# Minibinder design against a Clostridium pyrimidine (deoxy)nucleoside triphosphate pyrophosphohydrolase

The site on this Clostridium enzyme mixes aromatic and aliphatic side chains with acids and bases, spread over strands and loops. A binder has to cover nonpolar surface without stranding the charges beside it. All structures here are models, so every effect on binding is a prediction and none was measured.

Target sequence: MEEKDIVFKTNQSCFIYRVAAIIIKDNRLLMAKHEDYPCYYTVGGKVRINETSEEAVVREAYEETGIEFEIDRLSFIQERFFEIAGEHHHEIVFYFLMKENTNIDLHCRNFTDQGSKESLHWLPIESLNKTYIIPEFFKTKLLGSIVGIEHIVTKE

Starting binder, with 66 residues and three helices: MDVREIIRQALKKGVVIGDDFDESLERLLEIIRNYYKDDPDFTEEKLEEMYENVEELVKEVAKEMQ

Predicted structure:
Amino acid sequence: MEEKDIVFKTNQSCFIYRVAAIIIKDNRLLMAKHEDYPCYYTVGGKVRINETSEEAVVREAYEETGIEFEIDRLSFIQERFFEIAGEHHHEIVFYFLMKENTNIDLHCRNFTDQGSKESLHWLPIESLNKTYIIPEFFKTKLLGSIVGIEHIVTKE
Amino acid sequence: MDVREIIRQALKKGVVIGDDFDESLERLLEIIRNYYKDDPDFTEEKLEEMYENVEELVKEVAKEMQ
């Protein structure tokens, strides 16, 4: 049987279950950027049916970086609600802090299967507030120590 | 709401973001189609034209937002 992403659609709603990897080295956060998008976004993707969130985030991080990261801990659970053109969007996103990995180089560029149109960038954490990023809560929540699991609800 | 504003809202919310860029464009087109489904002026010819040009239109809107 083929693996399926956890996405549910109705006539007026869409639900997606996603994971994101928080990858930090030397006080810089690894984020993705597509040349045709205005923002930086997380390394991650959709969770699949019969896949744990931990399996999903390790898989997605490997697919995007080529590195098998180890999980430090689950740090944030976000319930995200927004509306576009009358369609209601509902996301659940699990954010995992990954253990520091010495094999990844701050100057290394990784390309996804989009080739040079999508690339990975190291952003200084102290400068995130001046950068267009998703999720917005990284701008403040990553400035200090990440301790425990924080539940965040955003209605946008 | 016009198509460009729908695209702007989608980009602000990250609907077209991820390692599935082609899927994200298809999702955006589906949102637009559903929004205009009962609009007689939004013909299949207009929809086909938009499909052919959606990536370029997204680039234009994204540039305006910078």
């Amino acid at each position: 049987m083929e693996e399926k992403d956890i996405v549910f659609k109705t006539n007026q709603s869409c639900f997606i279950y996603r994971v994101a990897a928080i990858i930090i080295k030397d006080n810089r956060l690894l984020m993705a950027k597509h040349e045709d998008y205005p923002c930086y976004y997380t390394v991650g993707g959709k969770v699949r049916i019969n896949e744990t969130s931990e399996e999903a985030v390790v898989r997605e991080a490997y697919e995007e970086t080529g590195i098998e990261f180890e999980i430090d801990r689950l740090s944030f659970i976000q319930e995200r609600f927004f509306e576009i053109a009358g369609e209601h969007h509902h996301e659940i996103v699990f954010y995992f802090l990954m253990k520091e990995n010495t094999n990844i180089d701050l100057h290394c560029r990784n390309f996804t299967d989009q080739g040079s149109k999508e690339s990975l960038h190291w952003l200084p954490i102290e400068s995130l507030n001046k950068t267009y990023i998703i999720p917005e809560f990284f701008k403040t929540k990553l400035l200090g120590s990440i301790v425990g699991i924080e539940h965040i609800v955003t209605k946008e | 709401m016009d198509v460009r504003e729908i695209i702007r809202q989608a980009l602000k919310k990250g609907v077209v973001i991820g390692d599935d860029f082609d899927e994200s464009l298809e999702r955006l087109l589906e949102i637009i189609r559903n929004y205009y489904k009962d609009d007689p002026d939004f013909t299949e010819e207009k929809l086909e034209e938009m499909y052919e040009n959606v990536e370029e239109l997204v680039k234009e809107v994204a540039k305006e937002m910078q």

Each mutant was made from the best design so far and compared with it. Changed residues always belong to the binder, and the residues they touch belong to the target.

1. Lys12→His + Lys13→Phe + Val15→Phe. In helix 1, Lys12 grazed target Tyr132 and Ile134, while Lys13 lay against Phe82, Ile84 and Glu156 and hydrogen-bonded through its backbone to Arg80. Val15, in the following loop, touched Phe82 and Ile84. Predicted affinity rose, and all three changes were kept. His12 remained peripheral, Phe13 retained every partner but Ile84, and Phe15 covered Ile84 and His89. Binder Gln9, Ala10 and Ile31 also gained contacts. The rings probably suited this largely nonpolar strand surface, though no change was tested alone.

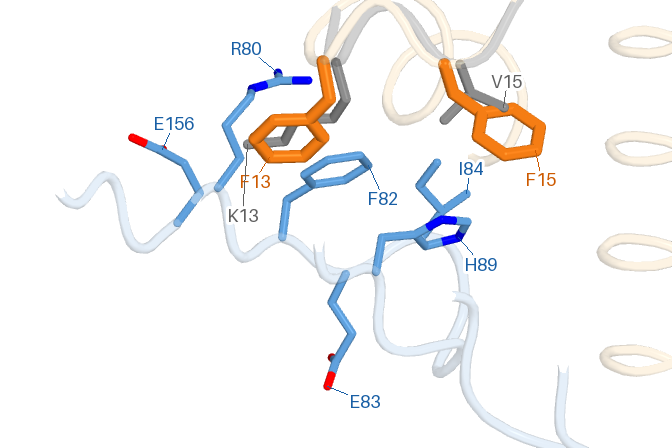
Lys13→Phe and Val15→Phe near target Phe82, Ile84 and His89, with old side chains gray, new ones orange and target residues blue. Throughout, dashed lines are the polar contacts of just the one model drawn; the discussion ignores those that don't recur across predictions.

2. Leu11→Tyr + Gly14→Lys + Asp19→Glu. Leu11 in helix 1 rested on target Pro38. In the loop, Gly14 brushed Ile134, and Asp19 sat near Glu60 with a backbone hydrogen bond to Gln114. The mutant was predicted to bind worse. Tyr11 added Tyr37 and a hydrogen bond to the Asp36 backbone, and Lys14 reached Tyr41 and Ile134, but Glu19 lost the Gln114 bond. That loss, or a charge placed on nonpolar surface, may have outweighed the gains.

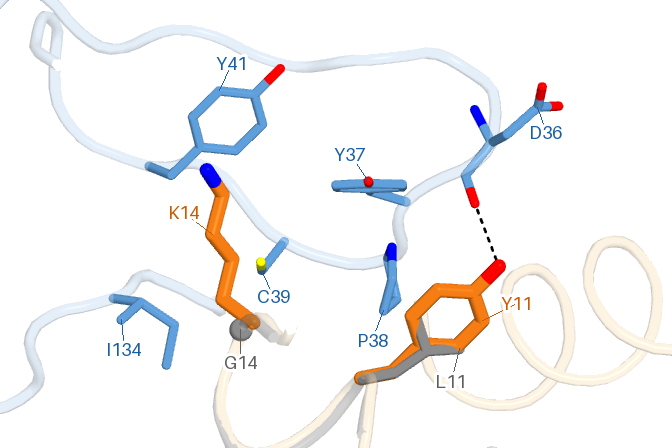
Leu11→Tyr and Gly14→Lys with target Asp36, Tyr37, Pro38, Tyr41 and Ile134.

3. Arg27→Asn + Lys59→Arg. Arg27 in helix 2 paired with target Glu87 but lay near the positive Lys9, and Lys59 in helix 3 leaned on Asp36. Predicted affinity was essentially unchanged, and neither change was kept. Asn27 hydrogen-bonded to Lys9, while Arg59 formed a salt bridge with Asp36 close to Lys117. Each position seems to have traded an attraction against a repulsion.

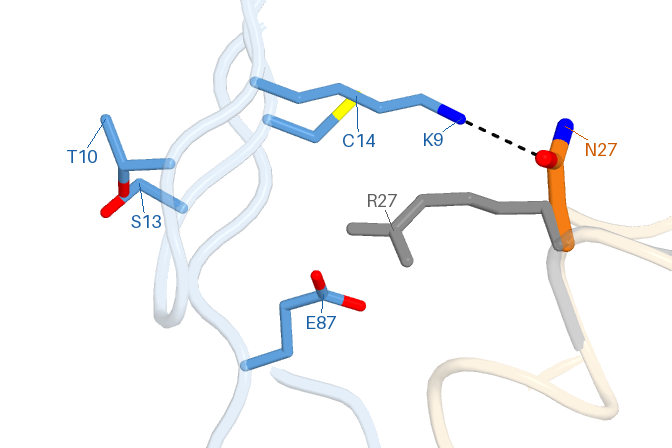
Arg27→Asn near target Lys9 and Glu87.

4. Leu11→Ile + Ile31→Arg. Leu11 touched target Pro38, and Ile31 in helix 2 packed against Ile84 and Glu87. The modelled interface deteriorated. Ile11 still met Pro38, while Arg31 gained a salt bridge to Glu87 and a hydrogen bond to His89 but left Ile84. Exposed polar bonds compete with water, so they may not have repaid the lost nonpolar packing.

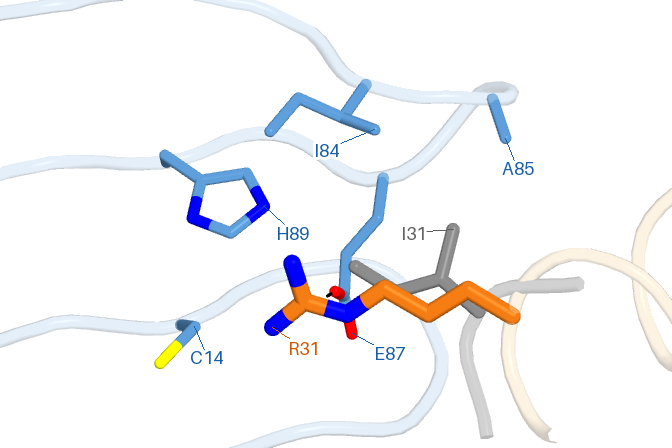
Ile31→Arg beside target Ile84, Glu87 and His89.

5. Ile6→Phe + Glu23→Ile + Glu55→Asp. Ile6 in helix 1 sat on target Ala85, and Glu23 in helix 2 lay near Asp5. Glu55 in helix 3 formed a salt bridge with Lys117, close to Asp36. Predicted affinity fell sharply. The mutant could not be placed reliably on the target, leaving no contacts to interpret and no way to single out a cause.

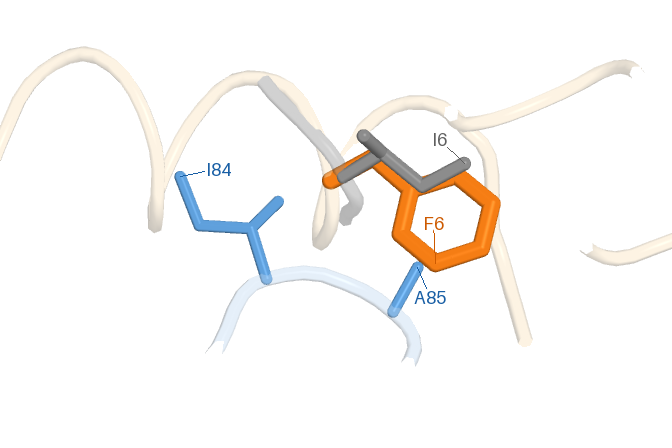
Ile6→Phe with target Ile84 and Ala85.

6. Ala62→Leu. The methyl group of Ala62, in helix 3, fitted against target Tyr37 and Pro38. This mutant was expected to be a weaker binder. Leu62 kept both partners and added Asp36, but binder Leu11, Met65 and Gln66 all lost Pro38. The larger side chain probably propped its neighbours away from the target loop.

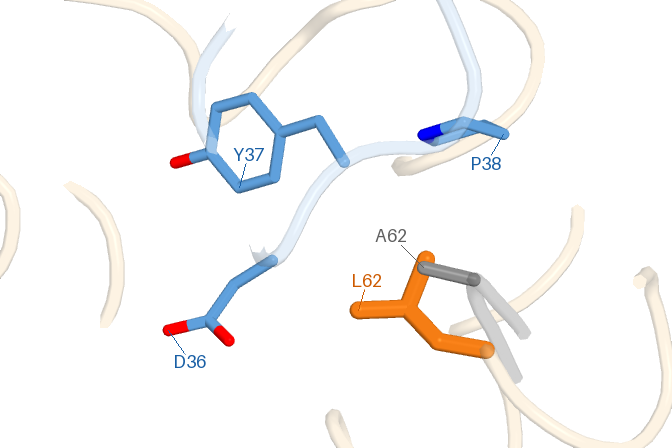
Ala62→Leu facing target Asp36, Tyr37 and Pro38.

7. Asp2→Thr + Ile17→Tyr + Phe21→Ile. Asp2, near the N-terminus, had no lasting partner. Loop residue Ile17 touched target Tyr37 and Tyr41, with a backbone hydrogen bond to the former, and Phe21 in helix 2 met His34, Asp36 and Tyr37. The modelled interface improved, and all three changes were carried forward. Thr2 stayed free, and Ile21 touched Tyr37 and Gln114. Tyr17 gave up the backbone bond but spread across Tyr37, Pro38, Cys39, Tyr41 and Ile134. This broad ring packing is a plausible, though unisolated, source of the gain.

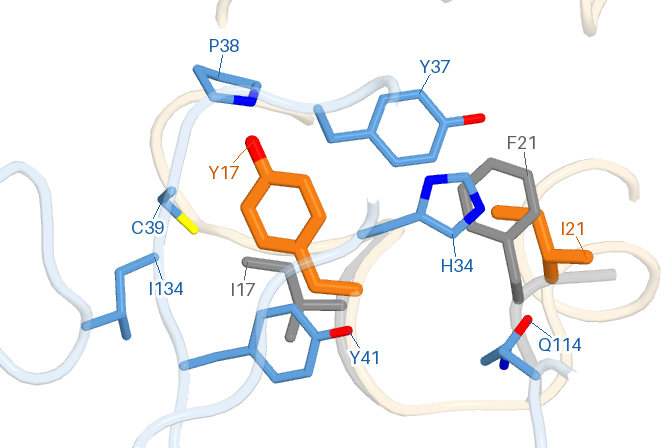
Ile17→Tyr and Phe21→Ile among target His34, Tyr37, Cys39, Tyr41 and Ile134.

8. Ala10→Lys + Asp19→Glu + Arg27→Lys. Ala10 in helix 1 touched target Ile84, Asp19 now bridged both Arg18 and Lys46, and Arg27 lay near Lys9. Predicted affinity was lower. Lys10 stayed on Ile84, Glu19 kept only the Lys46 bridge, and Lys27 sat near that same positive residue. Binder Tyr17 also slipped off Tyr37 and Pro38. The shorter aspartate may fit better between the two bases, consistent with mutant 2.

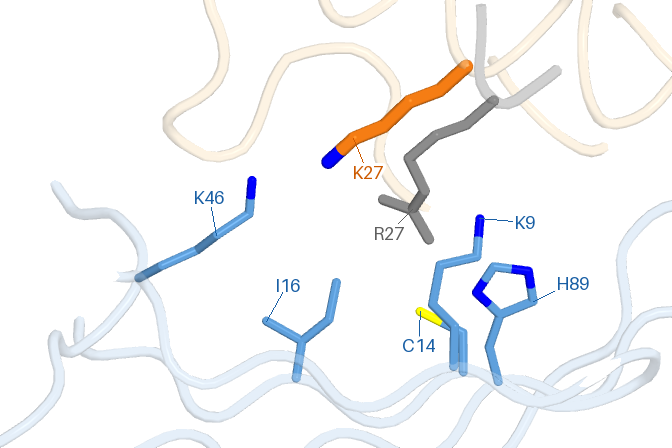
Arg27→Lys near target Lys9, Ile16 and Lys46.

9. Ile6→Tyr + Phe13→Val + Gln66→Tyr. Ile6 contacted target Ala85, Phe13 lay on Phe82 and Glu156, and the C-terminal Gln66 touched Pro38. The mutant was predicted to bind far worse. Tyr6 kept Ala85 and Tyr66 added Tyr132, but Val13 lost Glu156 and the binder shifted on the target. Removing the ring at 13, adding bulk at either end, or both may have unseated it.

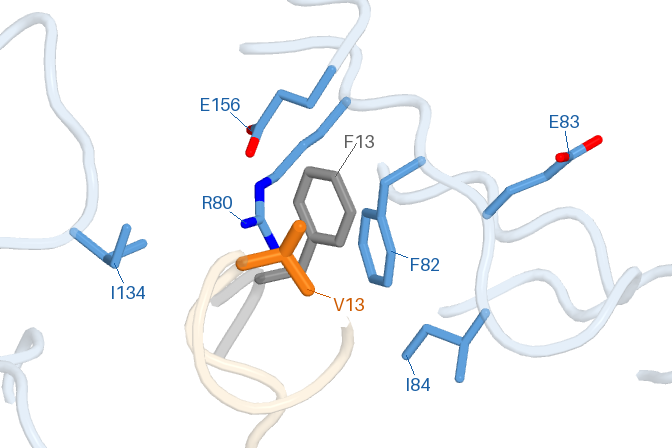
Phe13→Val with target Arg80, Phe82 and Glu156.

10. Phe13→Tyr. Phe13 packed against target Phe82 and Glu156, with its backbone bonded to Arg80. Predicted affinity held about level, so phenylalanine stayed. Tyr13 preserved these contacts and added a hydrogen bond to the Glu156 backbone. The ring appeared to do the work, with the hydroxyl perhaps only exchanging water for another partner.

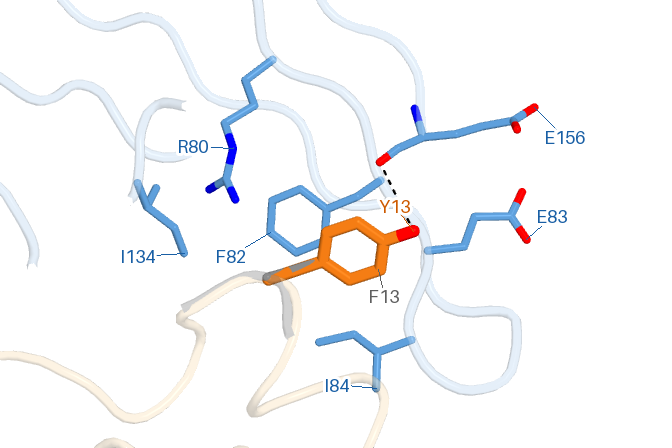
Phe13→Tyr with target Arg80, Phe82 and Glu156.

11. Asp20→Thr + Ala62→Ile. Asp20 in the loop only skimmed target Gln114, and Ala62 rested on Tyr37. The result was expected to be a weaker binder. Thr20 had no stable partner, and Ile62 reached Pro38 while binder Gln66 lost it. The resemblance to mutant 6 suggested crowding at position 62, although the threonine may also have contributed.

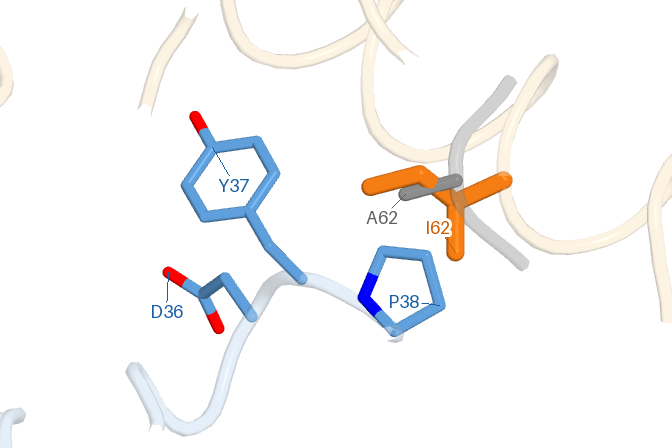
Ala62→Ile facing target Asp36, Tyr37 and Pro38.

12. Val16→Phe + Ala62→Gly. Val16 in the loop and Ala62 in helix 3 both touched target Tyr37. Predicted affinity was higher, and both changes were kept. Phe16 packed against Tyr37, while Gly62 merely grazed Asp36. Binder Leu11 regained Pro38 and Gln66 hydrogen-bonded to Lys33 and the Glu35 backbone, although the Lys59 salt bridge to Asp36 was lost. Glycine may have made room for the ring or let the helix end settle closer, but the two changes were not separated.

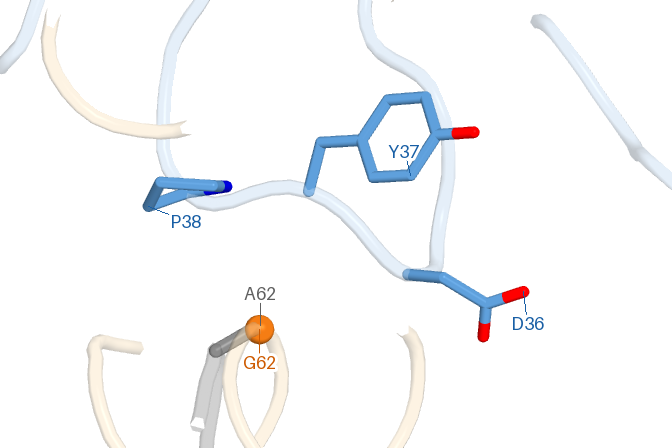
Ala62→Gly facing target Asp36, Tyr37 and Pro38.

13. Ala10→Arg + Phe13→Leu + Phe15→Trp. Ala10 touched target Ile84, Phe13 met Phe82 and Glu156, and Phe15 spanned Ile84 and His89. The modelled interface deteriorated badly. Arg10 and Leu13 kept their predecessors' partners, and Leu13 added Ile84, but Trp15 held only His89. These contacts hardly explain so large a drop. The lost ring at 13, an oversized one at 15 and a charge beside Ile84 were all possible causes.

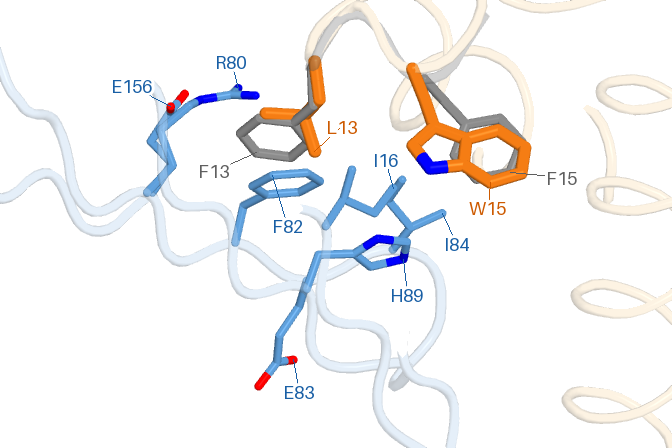
Phe13→Leu and Phe15→Trp near target Phe82, Ile84, His89 and Glu156.

14. Leu11→Arg + Arg27→Lys. Leu11 covered target Tyr37 and Pro38, and Arg27 remained near Lys9. Predicted affinity fell steeply. Arg11 kept Tyr37 but lost Pro38, and Lys27 only brushed Lys9 and Ile16. Leucine probably fitted this nonpolar spot better than a long charged chain. Tyrosine and isoleucine had also accompanied predicted losses here, but always alongside other changes.

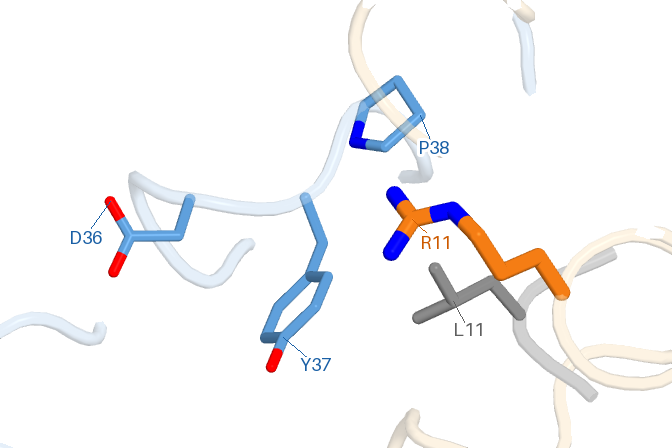
Leu11→Arg beside target Asp36, Tyr37 and Pro38.

15. Tyr51→Arg. Tyr51 in helix 3 made no consistent contact with the target. The mutant was predicted to bind better and became the best design so far. Arg51 had no steady partner either, and the only gain was binder Arg27 packing against target Lys9. The contacts do not explain the result, which may reflect an indirect effect on the binder's fold or charge.

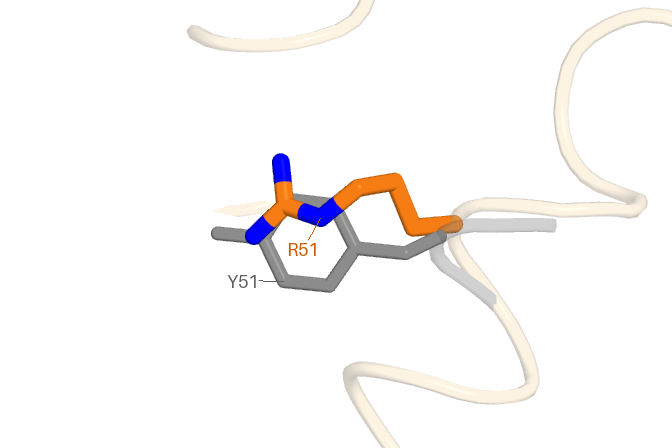
Tyr51→Arg, with no target residue close enough to be drawn.

16. Lys63→Glu. Lys63 in helix 3 formed a salt bridge with target Asp36. Predicted affinity barely moved, and the lysine was retained. Glu63 put a negative charge beside Asp36 without evident cost, suggesting that this pair was well screened by water and contributed little.

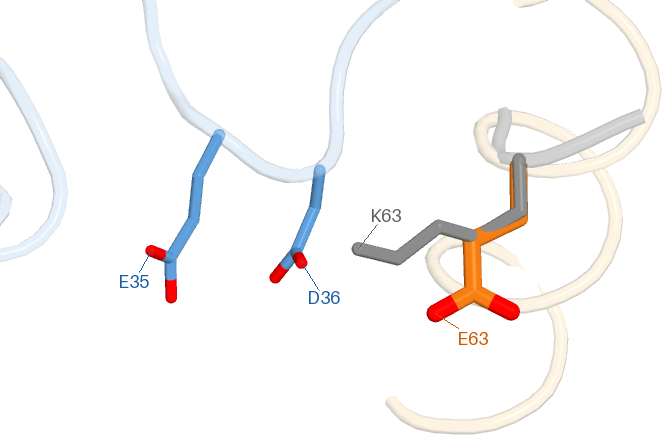
Lys63→Glu near target Glu35 and Asp36.

17. His12→Glu + Phe16→Arg. His12 by now packed against and hydrogen-bonded to target Tyr132, and Phe16 lay on Tyr37. This mutant was expected to be a much weaker binder. Glu12 made only a backbone bond to Tyr132. Arg16 touched Tyr37 and Tyr41 and made a backbone bond to Arg18, but brought its own charge close to that arginine. Binder Asp19 lost its bridge to Arg18, and Tyr17 left Tyr41. Repulsion and the loss of two rings probably disturbed the loop's fit.

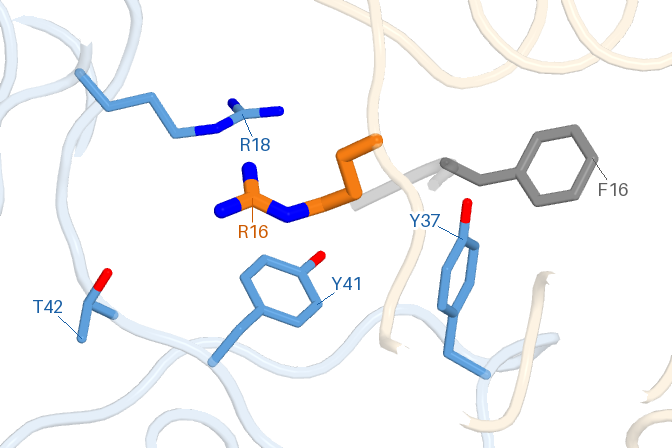
Phe16→Arg among target Arg18, Tyr37 and Tyr41.

The best design overall was mutant 15, which had a confidently modelled interface and was predicted to bind far better than the start. It carried Asp2→Thr + Lys12→His + Lys13→Phe + Val15→Phe + Val16→Phe + Ile17→Tyr + Phe21→Ile + Tyr51→Arg + Ala62→Gly.

Final sequence: MTVREIIRQALHFGFFYGDDIDESLERLLEIIRNYYKDDPDFTEEKLEEMRENVEELVKEVGKEMQ

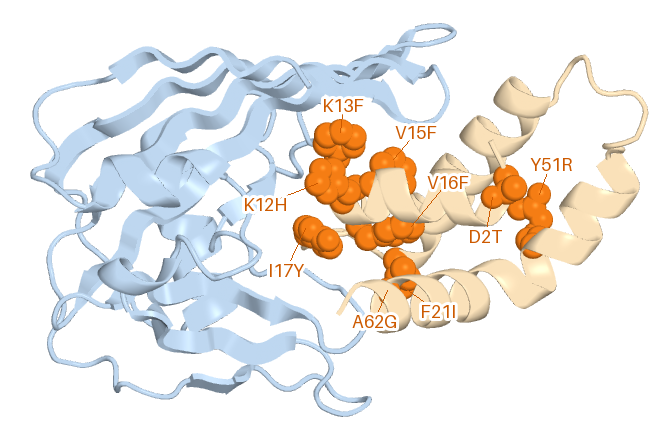
The final complex, with the target pale blue, the binder pale orange and side chains that differ from the start as orange spheres.

The predictions favored ring packing on two target surfaces, although most evidence came from combined changes. On the strand surface, they favored Phe or Tyr at binder position 13 against target Phe82, Phe at 15 against Ile84 and His89, and aliphatic residues at 6, 10 and 31 around Ile84 and Ala85. On the target loops, they favored Leu11 and Phe16 at Tyr37 and Pro38, Tyr17 across Cys39, Tyr41 and Ile134, and His12 at Tyr132. Position 62 did best when tiny, with binder Met65 and Gln66 reaching the target loop.

Among charged residues, the models preferred binder Asp19 between target Arg18 and Lys46 and, for unclear reasons, Arg51 away from the interface, whereas the charge at 63 mattered little. They argued against bulk at 62, removing the ring at 13, and placing long charged side chains on the nonpolar patches, even where these made new polar bonds.